Mutating an antibody Fv against proteasome assembly chaperone 4

The target is proteasome assembly chaperone 4 from Calyptratae: MEKFTSNNGLLTVGESKYMLRVLKMNGSTMLFISNVEPECLDEIAVAMEMPQDKKILGTTIFGTSSLSDSQFLAERLSKRFMRQFFVSLNVSTDRMLTPLFQEQLTIYINQHLNDFI

The starting Fv, numbered sequentially along each chain, is: VH: EVQLVESGGGLVQPGGSLRLSCAASGFTFSVYDMNWVRQAPGKGLEWVGEITSKLGGNTTHYAESVKGRFTISRDDSKNSLYLQMNSLKTEDTAVYYCARKILLLLPPSGGGNAFDPWGQGTTVTVSS VL: DIVMTQTPLSLSVTPGQPASISCKSSQSLLDSNGNRYLNWVLQKPGQSPQRLIYETSDRASGVPDRFSGSGSGTDFTLKISRVEAEDVGVYYCMQGLDLPTFGQGTKLEIK

Structure prediction before any mutation:
Amino acid sequence: MEKFTSNNGLLTVGESKYMLRVLKMNGSTMLFISNVEPECLDEIAVAMEMPQDKKILGTTIFGTSSLSDSQFLAERLSKRFMRQFFVSLNVSTDRMLTPLFQEQLTIYINQHLNDFI
Amino acid sequence: EVQLVESGGGLVQPGGSLRLSCAASGFTFSVYDMNWVRQAPGKGLEWVGEITSKLGGNTTHYAESVKGRFTISRDDSKNSLYLQMNSLKTEDTAVYYCARKILLLLPPSGGGNAFDPWGQGTTVTVSS
Amino acid sequence: DIVMTQTPLSLSVTPGQPASISCKSSQSLLDSNGNRYLNWVLQKPGQSPQRLIYETSDRASGVPDRFSGSGSGTDFTLKISRVEAEDVGVYYCMQGLDLPTFGQGTKLEIK
């Protein structure tokens, strides 16, 4: 039986740094990204591919916005990897999913793929 | 800053072969899906094919008009995209552009298979 | 393959006047999550193509606000509120839902 794995990292986007925590489970992955200080958990979303019609379904479990960056990222990761993702993006009040952020996150995932899937 | 530069175009006889290159700079090439698009003289744009990033499995897809004759490859250590064209026909005469697919994680979506930037193009002429 | 049909194929416009280009897809470009996979590409004379509009209505960086896009699942429109000489070129719609396909192009000229 495979054990769950937990891995922590640091995501650098320009001059900003973010704490990244990844929990790989059987068939699903949790991804937490937050400011390094203070590290927080204010939002979490989940997405998965529905077995019947292959559509991606996502929802925010808790948080302040019905259309959140956490839910958007969860849906995109689930679609790309055909896997359930829980995502918590707990960073500044501005838009987190900037082009530079997304490029750096994509590089991180590519370099640490075994931590995610 | 972000640049794509195609090379390797030229004159070739029908049935011949040619290899195009695209040199990338100013961005992290290895994480992007890359595409070839062509434009015959006086005609519109026609998608030729793609190769996905390593994260996407380095999977290739081709337009039906070139399937079996063209092969797309990449070398991430050299930031380079390639198009091997075999069994060339006169209708393959075109300017060939390489194009970077945008990252699909961008909200409000990046428009799926949208391209930015495009290279300047290299001309392939297939003639007797 | 998703067929993209542009009208008109050619457009001659007096400077300062508006222009409108229609693009129709053979199937809906709206996915189940609300994403719209329609892009507009401009190729100016002697230049390579450049992205103009993505996701139906979002302007690419550096594109003037006189350009606007609109549409729904199969019917899309690019509008130029006040045509300028620098707008001359060929405009293509492109779908990105499946393997990319382009419209035939609309050549914009100044009268």

All structures and effects on binding described here are computed predictions, and none has been tested by experiment.

What does VH K54F/G57A do, given that K54 only grazes target N110 and G57 has no steady contact? The pair is predicted to bind more tightly and becomes the current lead. F54 lies against target F81 and N110 and hydrogen-bonds to R80 through the backbone, while A57 rests on R80. VH S53 loses its bond to R80, and VH L55 trades target I109 for T106. The added packing probably helps, though neither mutation can be credited alone.

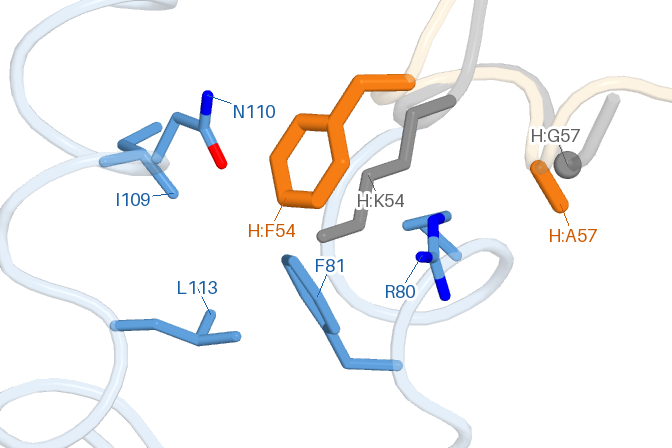
VH K54F/G57A near target R80, F81 and N110, with old side chains gray, new ones orange and target residues blue. Here and below, any dashes link polar atoms that lie close in one sampled model; only those that persist from model to model count as bonds in the text.

VH P107 sits against target D69 and F72, so how does P107I fare? Predicted affinity is about the same, and the current lead stays. I107 keeps D69, while neighboring VH P108 takes over the F72 contact, which may make up the difference.

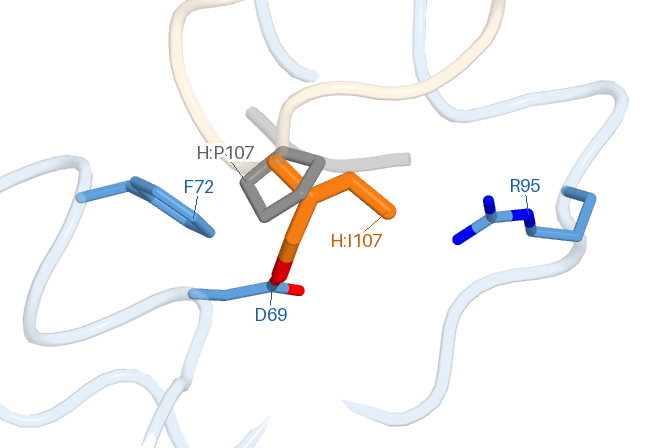
VH P107I beside target D69, F72 and R95.

What happens when VH F54V/L106K is combined with VL D58N? F54 holds target R80, F81 and N110; L106 touches F101 and Q102, with a backbone hydrogen bond to the latter; and D58 forms a salt bridge with R95. The variant comes out far behind in the prediction. It cannot be placed reliably on the target, so its contacts are unknown. Removing an aromatic ring, putting a charge beside F101 and giving up a salt bridge could each contribute.

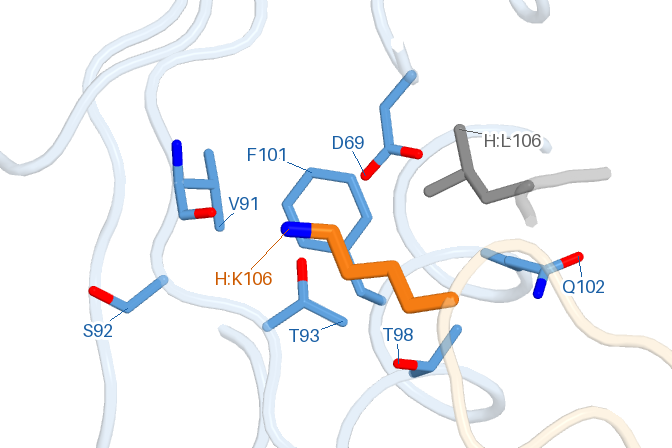
VH L106K, overlaid on the earlier pose, near target T98, F101 and Q102.

In CDR-H2, VH L55 packs against target F81 and T106. What does L55T change? It is expected to reduce affinity. T55 hydrogen-bonds to target R80 and touches F81 and N110. VH D33 and S53 also gain polar links to R80, and VL N33 gains one to E75. However, VH F54 loses R80 and F81, and VH A57 loses R80. The new polar contacts apparently do not repay the disturbance to the loop.

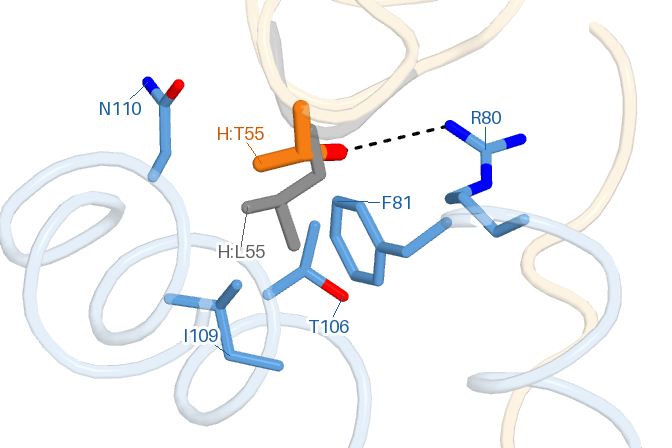
VH L55T among target R80, F81, T106 and N110.

How does VH V31T perform, where the CDR-H1 valine rests on target T106? It is predicted to destabilize the complex greatly, and no dependable binding arrangement emerges. Threonine has nearly the shape of valine, so the likely cost is a hydroxyl in a spot that favors nonpolar carbon.

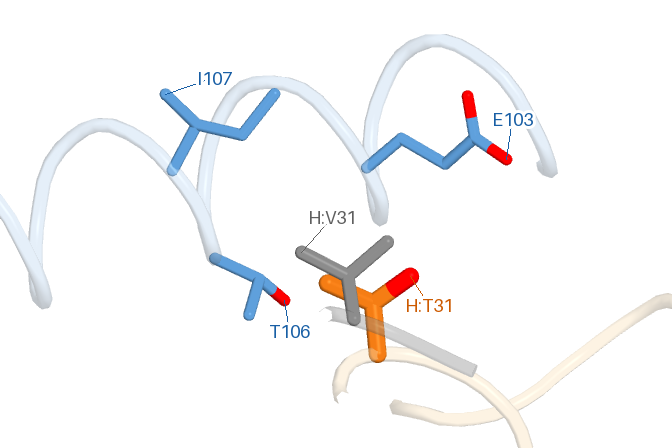
VH V31T facing target E103, T106 and I107.

VH L103 in CDR-H3 spans target P99, Q102 and E103. What follows from L103W? The variant is predicted to bind more weakly than the current lead. Tryptophan retains only P99, which suggests that its broad, rigid ring cannot settle against the helix as leucine does.

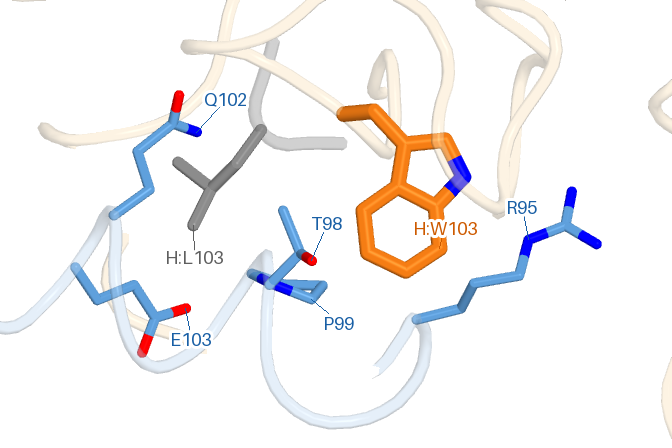
VH L103W alongside target P99, Q102 and E103.

What about VH A57Y/P107N, which replaces the alanine on target R80 and the proline on D69 and F72? A large loss of affinity is predicted. The modeled complex is too uncertain to supply contacts. Tyrosine may crowd a small site, and asparagine may sacrifice proline's rigidity and nonpolar surface, but this round cannot separate the two.

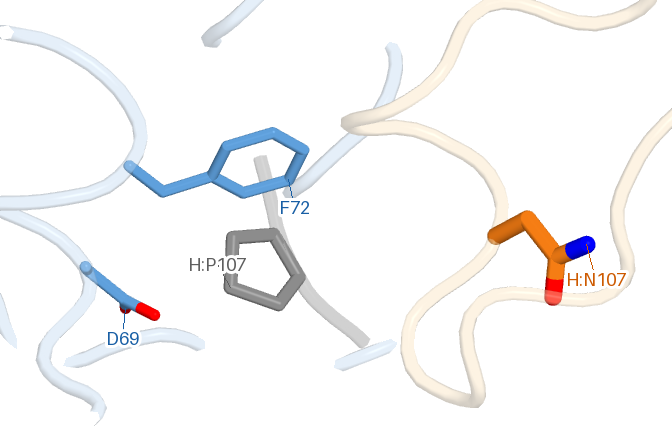
VH P107N, overlaid on the earlier pose, with target D69 and F72.

VH F54 and L55 together cover target R80, F81, T106 and N110. How does F54Q/L55K compare with the current lead? It falls far behind in the prediction, with no trustworthy placement on the target. The patch around F81 plausibly needs hydrophobic partners, and lysine may also be repelled by R80.

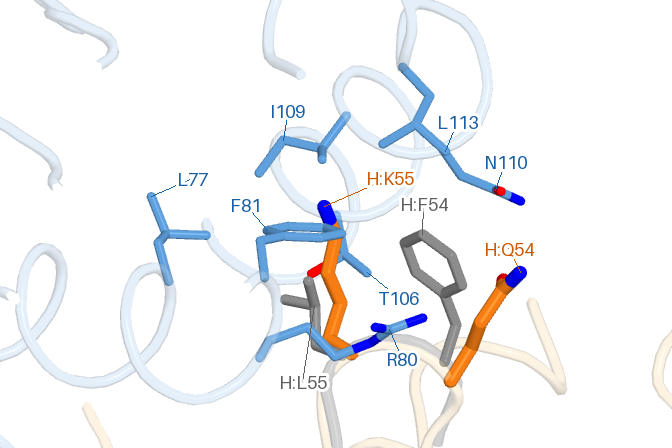
VH F54Q/L55K, overlaid on the earlier pose, near target R80, F81, T106 and N110.

What is the effect of VH L106F, where leucine contacts target F101 and Q102? Predicted binding is essentially unchanged, so leucine is retained. Phenylalanine keeps both contacts and the backbone bond to Q102, and also reaches target D69, L73 and L89. The site evidently has room for a ring, but the contacts do not explain why the extra packing brings no gain.

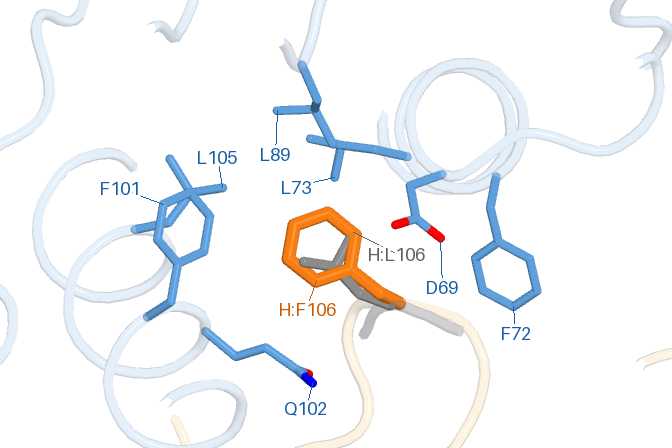
VH L106F surrounded by target D69, L73, L89, F101 and Q102.

How does VH L103V fare together with VL N33G? L103 lies on target P99, Q102 and E103, while N33 just brushes L67. The combination is expected to reduce affinity. V103 touches only Q102, adding a backbone bond to it, and G33 makes no lasting contact. Elsewhere VH L106 gains target D69, and VL E55 forms a salt bridge with R95. As with tryptophan, poorer coverage at VH position 103 may be responsible, although the glycine could share the blame.

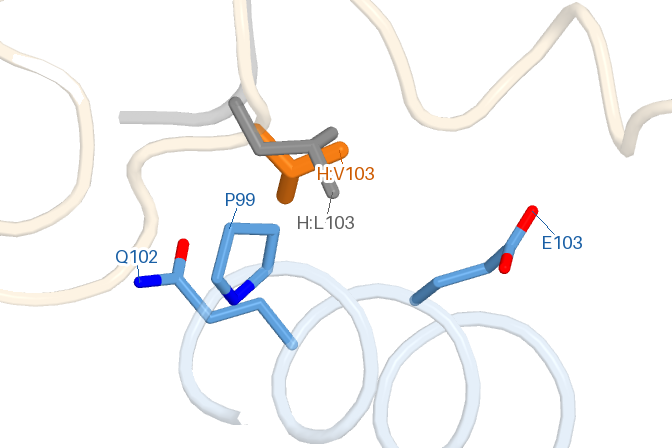
VH L103V next to target P99, Q102 and E103.

What comes of VH L104W/P107V with VL Y54H? L104 makes backbone hydrogen bonds to target R76 and Q102, P107 rests on D69 and F72, and the framework residue Y54 skims R95. The prediction puts this variant behind the current lead. W104 and V107 only graze Q102 and R76, respectively, and H54 has no stable contact. The lost backbone bonds suggest that CDR-H3 has shifted, though the cause cannot be assigned to one mutation.

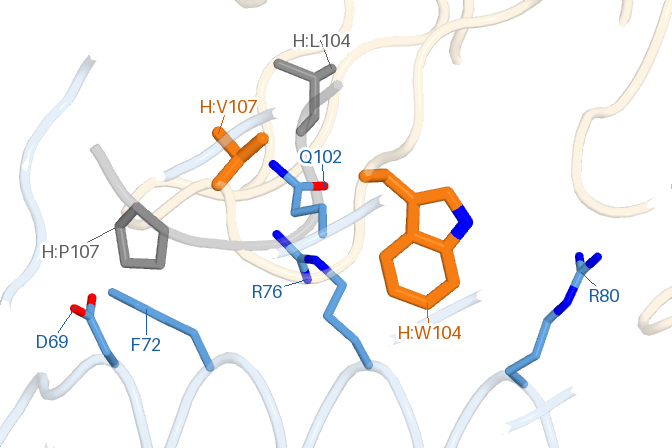
VH L104W/P107V with target D69, F72, R76 and Q102.

VL N33 in CDR-L1 makes only glancing contact with target L67. What does N33Y do? It is predicted to stabilize the complex and joins the current lead. Tyrosine packs against target L67 and F72 and hydrogen-bonds to E75. It seems to suit this mixed surface by offering a ring to the hydrophobic residues and a hydroxyl to the carboxylate.

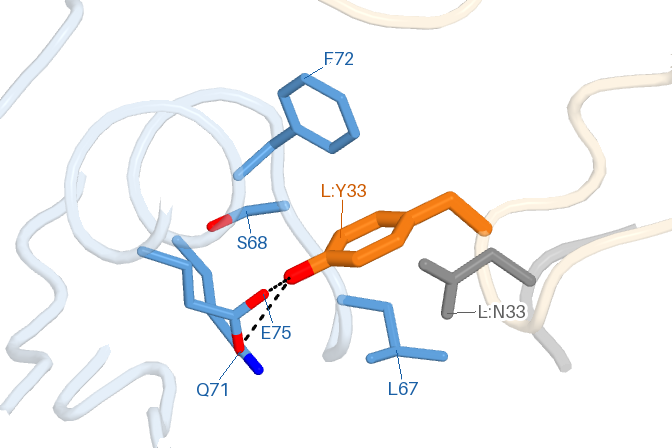
VL N33Y near target L67, Q71, F72 and E75.

In the current lead, VH V31 touches target T106 and I107. How does V31I compare? It is expected to enhance affinity and is carried forward. Isoleucine keeps both contacts and adds target E103, although VH Y32 stops packing there. Taken with V31T, this points to a site that rewards nonpolar surface and has space for another carbon.

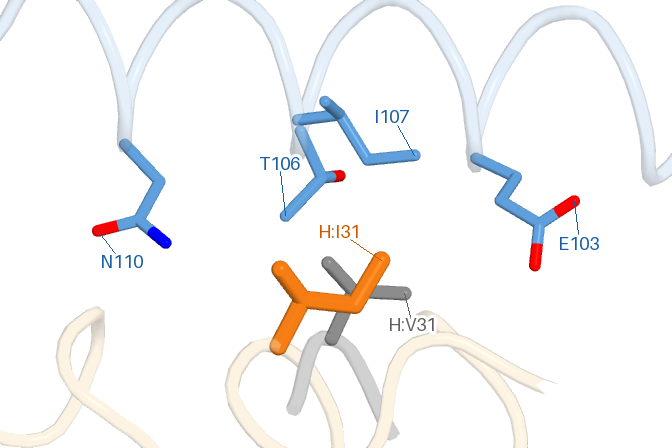
VH I31, from V31I, facing target E103, T106 and I107.

What does VH I102M/P108G/S109G do, when none of the original residues contacts the target steadily? It comes out ahead in the prediction and becomes the current lead. M102 still has no steady contact, G108 brushes target R95, and G109 makes a backbone bond to Q102. VH L103 also gains a backbone bond to Q102, VH L104 reaches F72, and VH A57 packs against R80, while VH L55 loses F81 and a backbone bond to R80. The glycines may let CDR-H3 settle more closely, but no variant isolates their contribution.

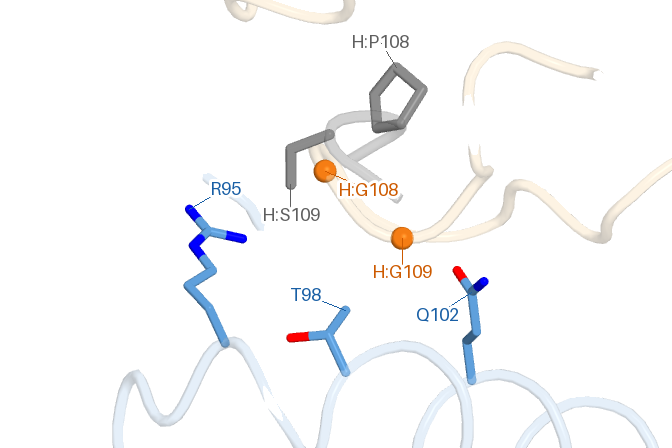
VH P108G/S109G near target R95, T98 and Q102.

The best design overall carries VH V31I/K54F/G57A/I102M/P108G/S109G and VL N33Y. It is predicted to bind far more tightly than the start, with a confidently modeled interface: VH: EVQLVESGGGLVQPGGSLRLSCAASGFTFSIYDMNWVRQAPGKGLEWVGEITSFLGANTTHYAESVKGRFTISRDDSKNSLYLQMNSLKTEDTAVYYCARKMLLLLPGGGGGNAFDPWGQGTTVTVSS VL: DIVMTQTPLSLSVTPGQPASISCKSSQSLLDSYGNRYLNWVLQKPGQSPQRLIYETSDRASGVPDRFSGSGSGTDFTLKISRVEAEDVGVYYCMQGLDLPTFGQGTKLEIK

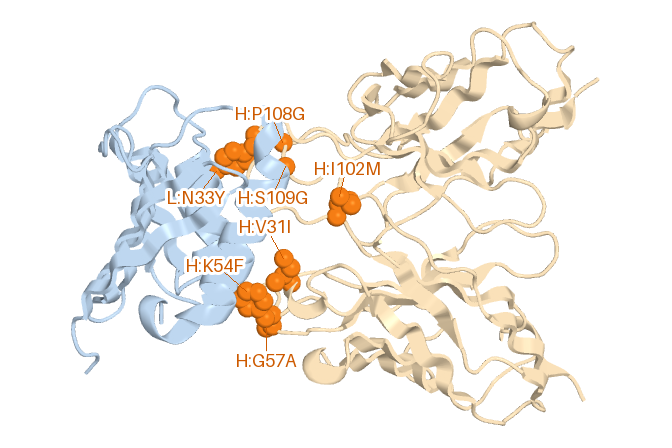
The final complex, with the target pale blue, the binder pale orange and side chains that differ from the start as orange spheres.

The predictions favor a binder that lays hydrophobic side chains along the target's helices and secures them with backbone hydrogen bonds. The core is VH L103 to P107, covering target D69, F72, L73, F101, Q102 and E103, with Q102 bonded through the backbone to VH L103, L105, L106 and G109. Leucine is the best residue tried at VH 103, whereas 106 also accepts phenylalanine and 107 isoleucine. Glycines at VH 108 and 109 are favored as a set with M102.

Around that core, the models prefer isoleucine at VH 31 against target T106 and I107, the nonpolar VH F54, L55 and A57 near target R80, T106 and N110, and tyrosine at VL 33 for target L67, F72 and E75. They disfavor threonine at VH 31 or 55, tryptophan at VH 103, and combinations that put polar or charged residues at the hydrophobic contacts or break the backbone bonds of CDR-H3. Extra contacts alone do not ensure tighter predicted binding, particularly when existing packing is lost to make them.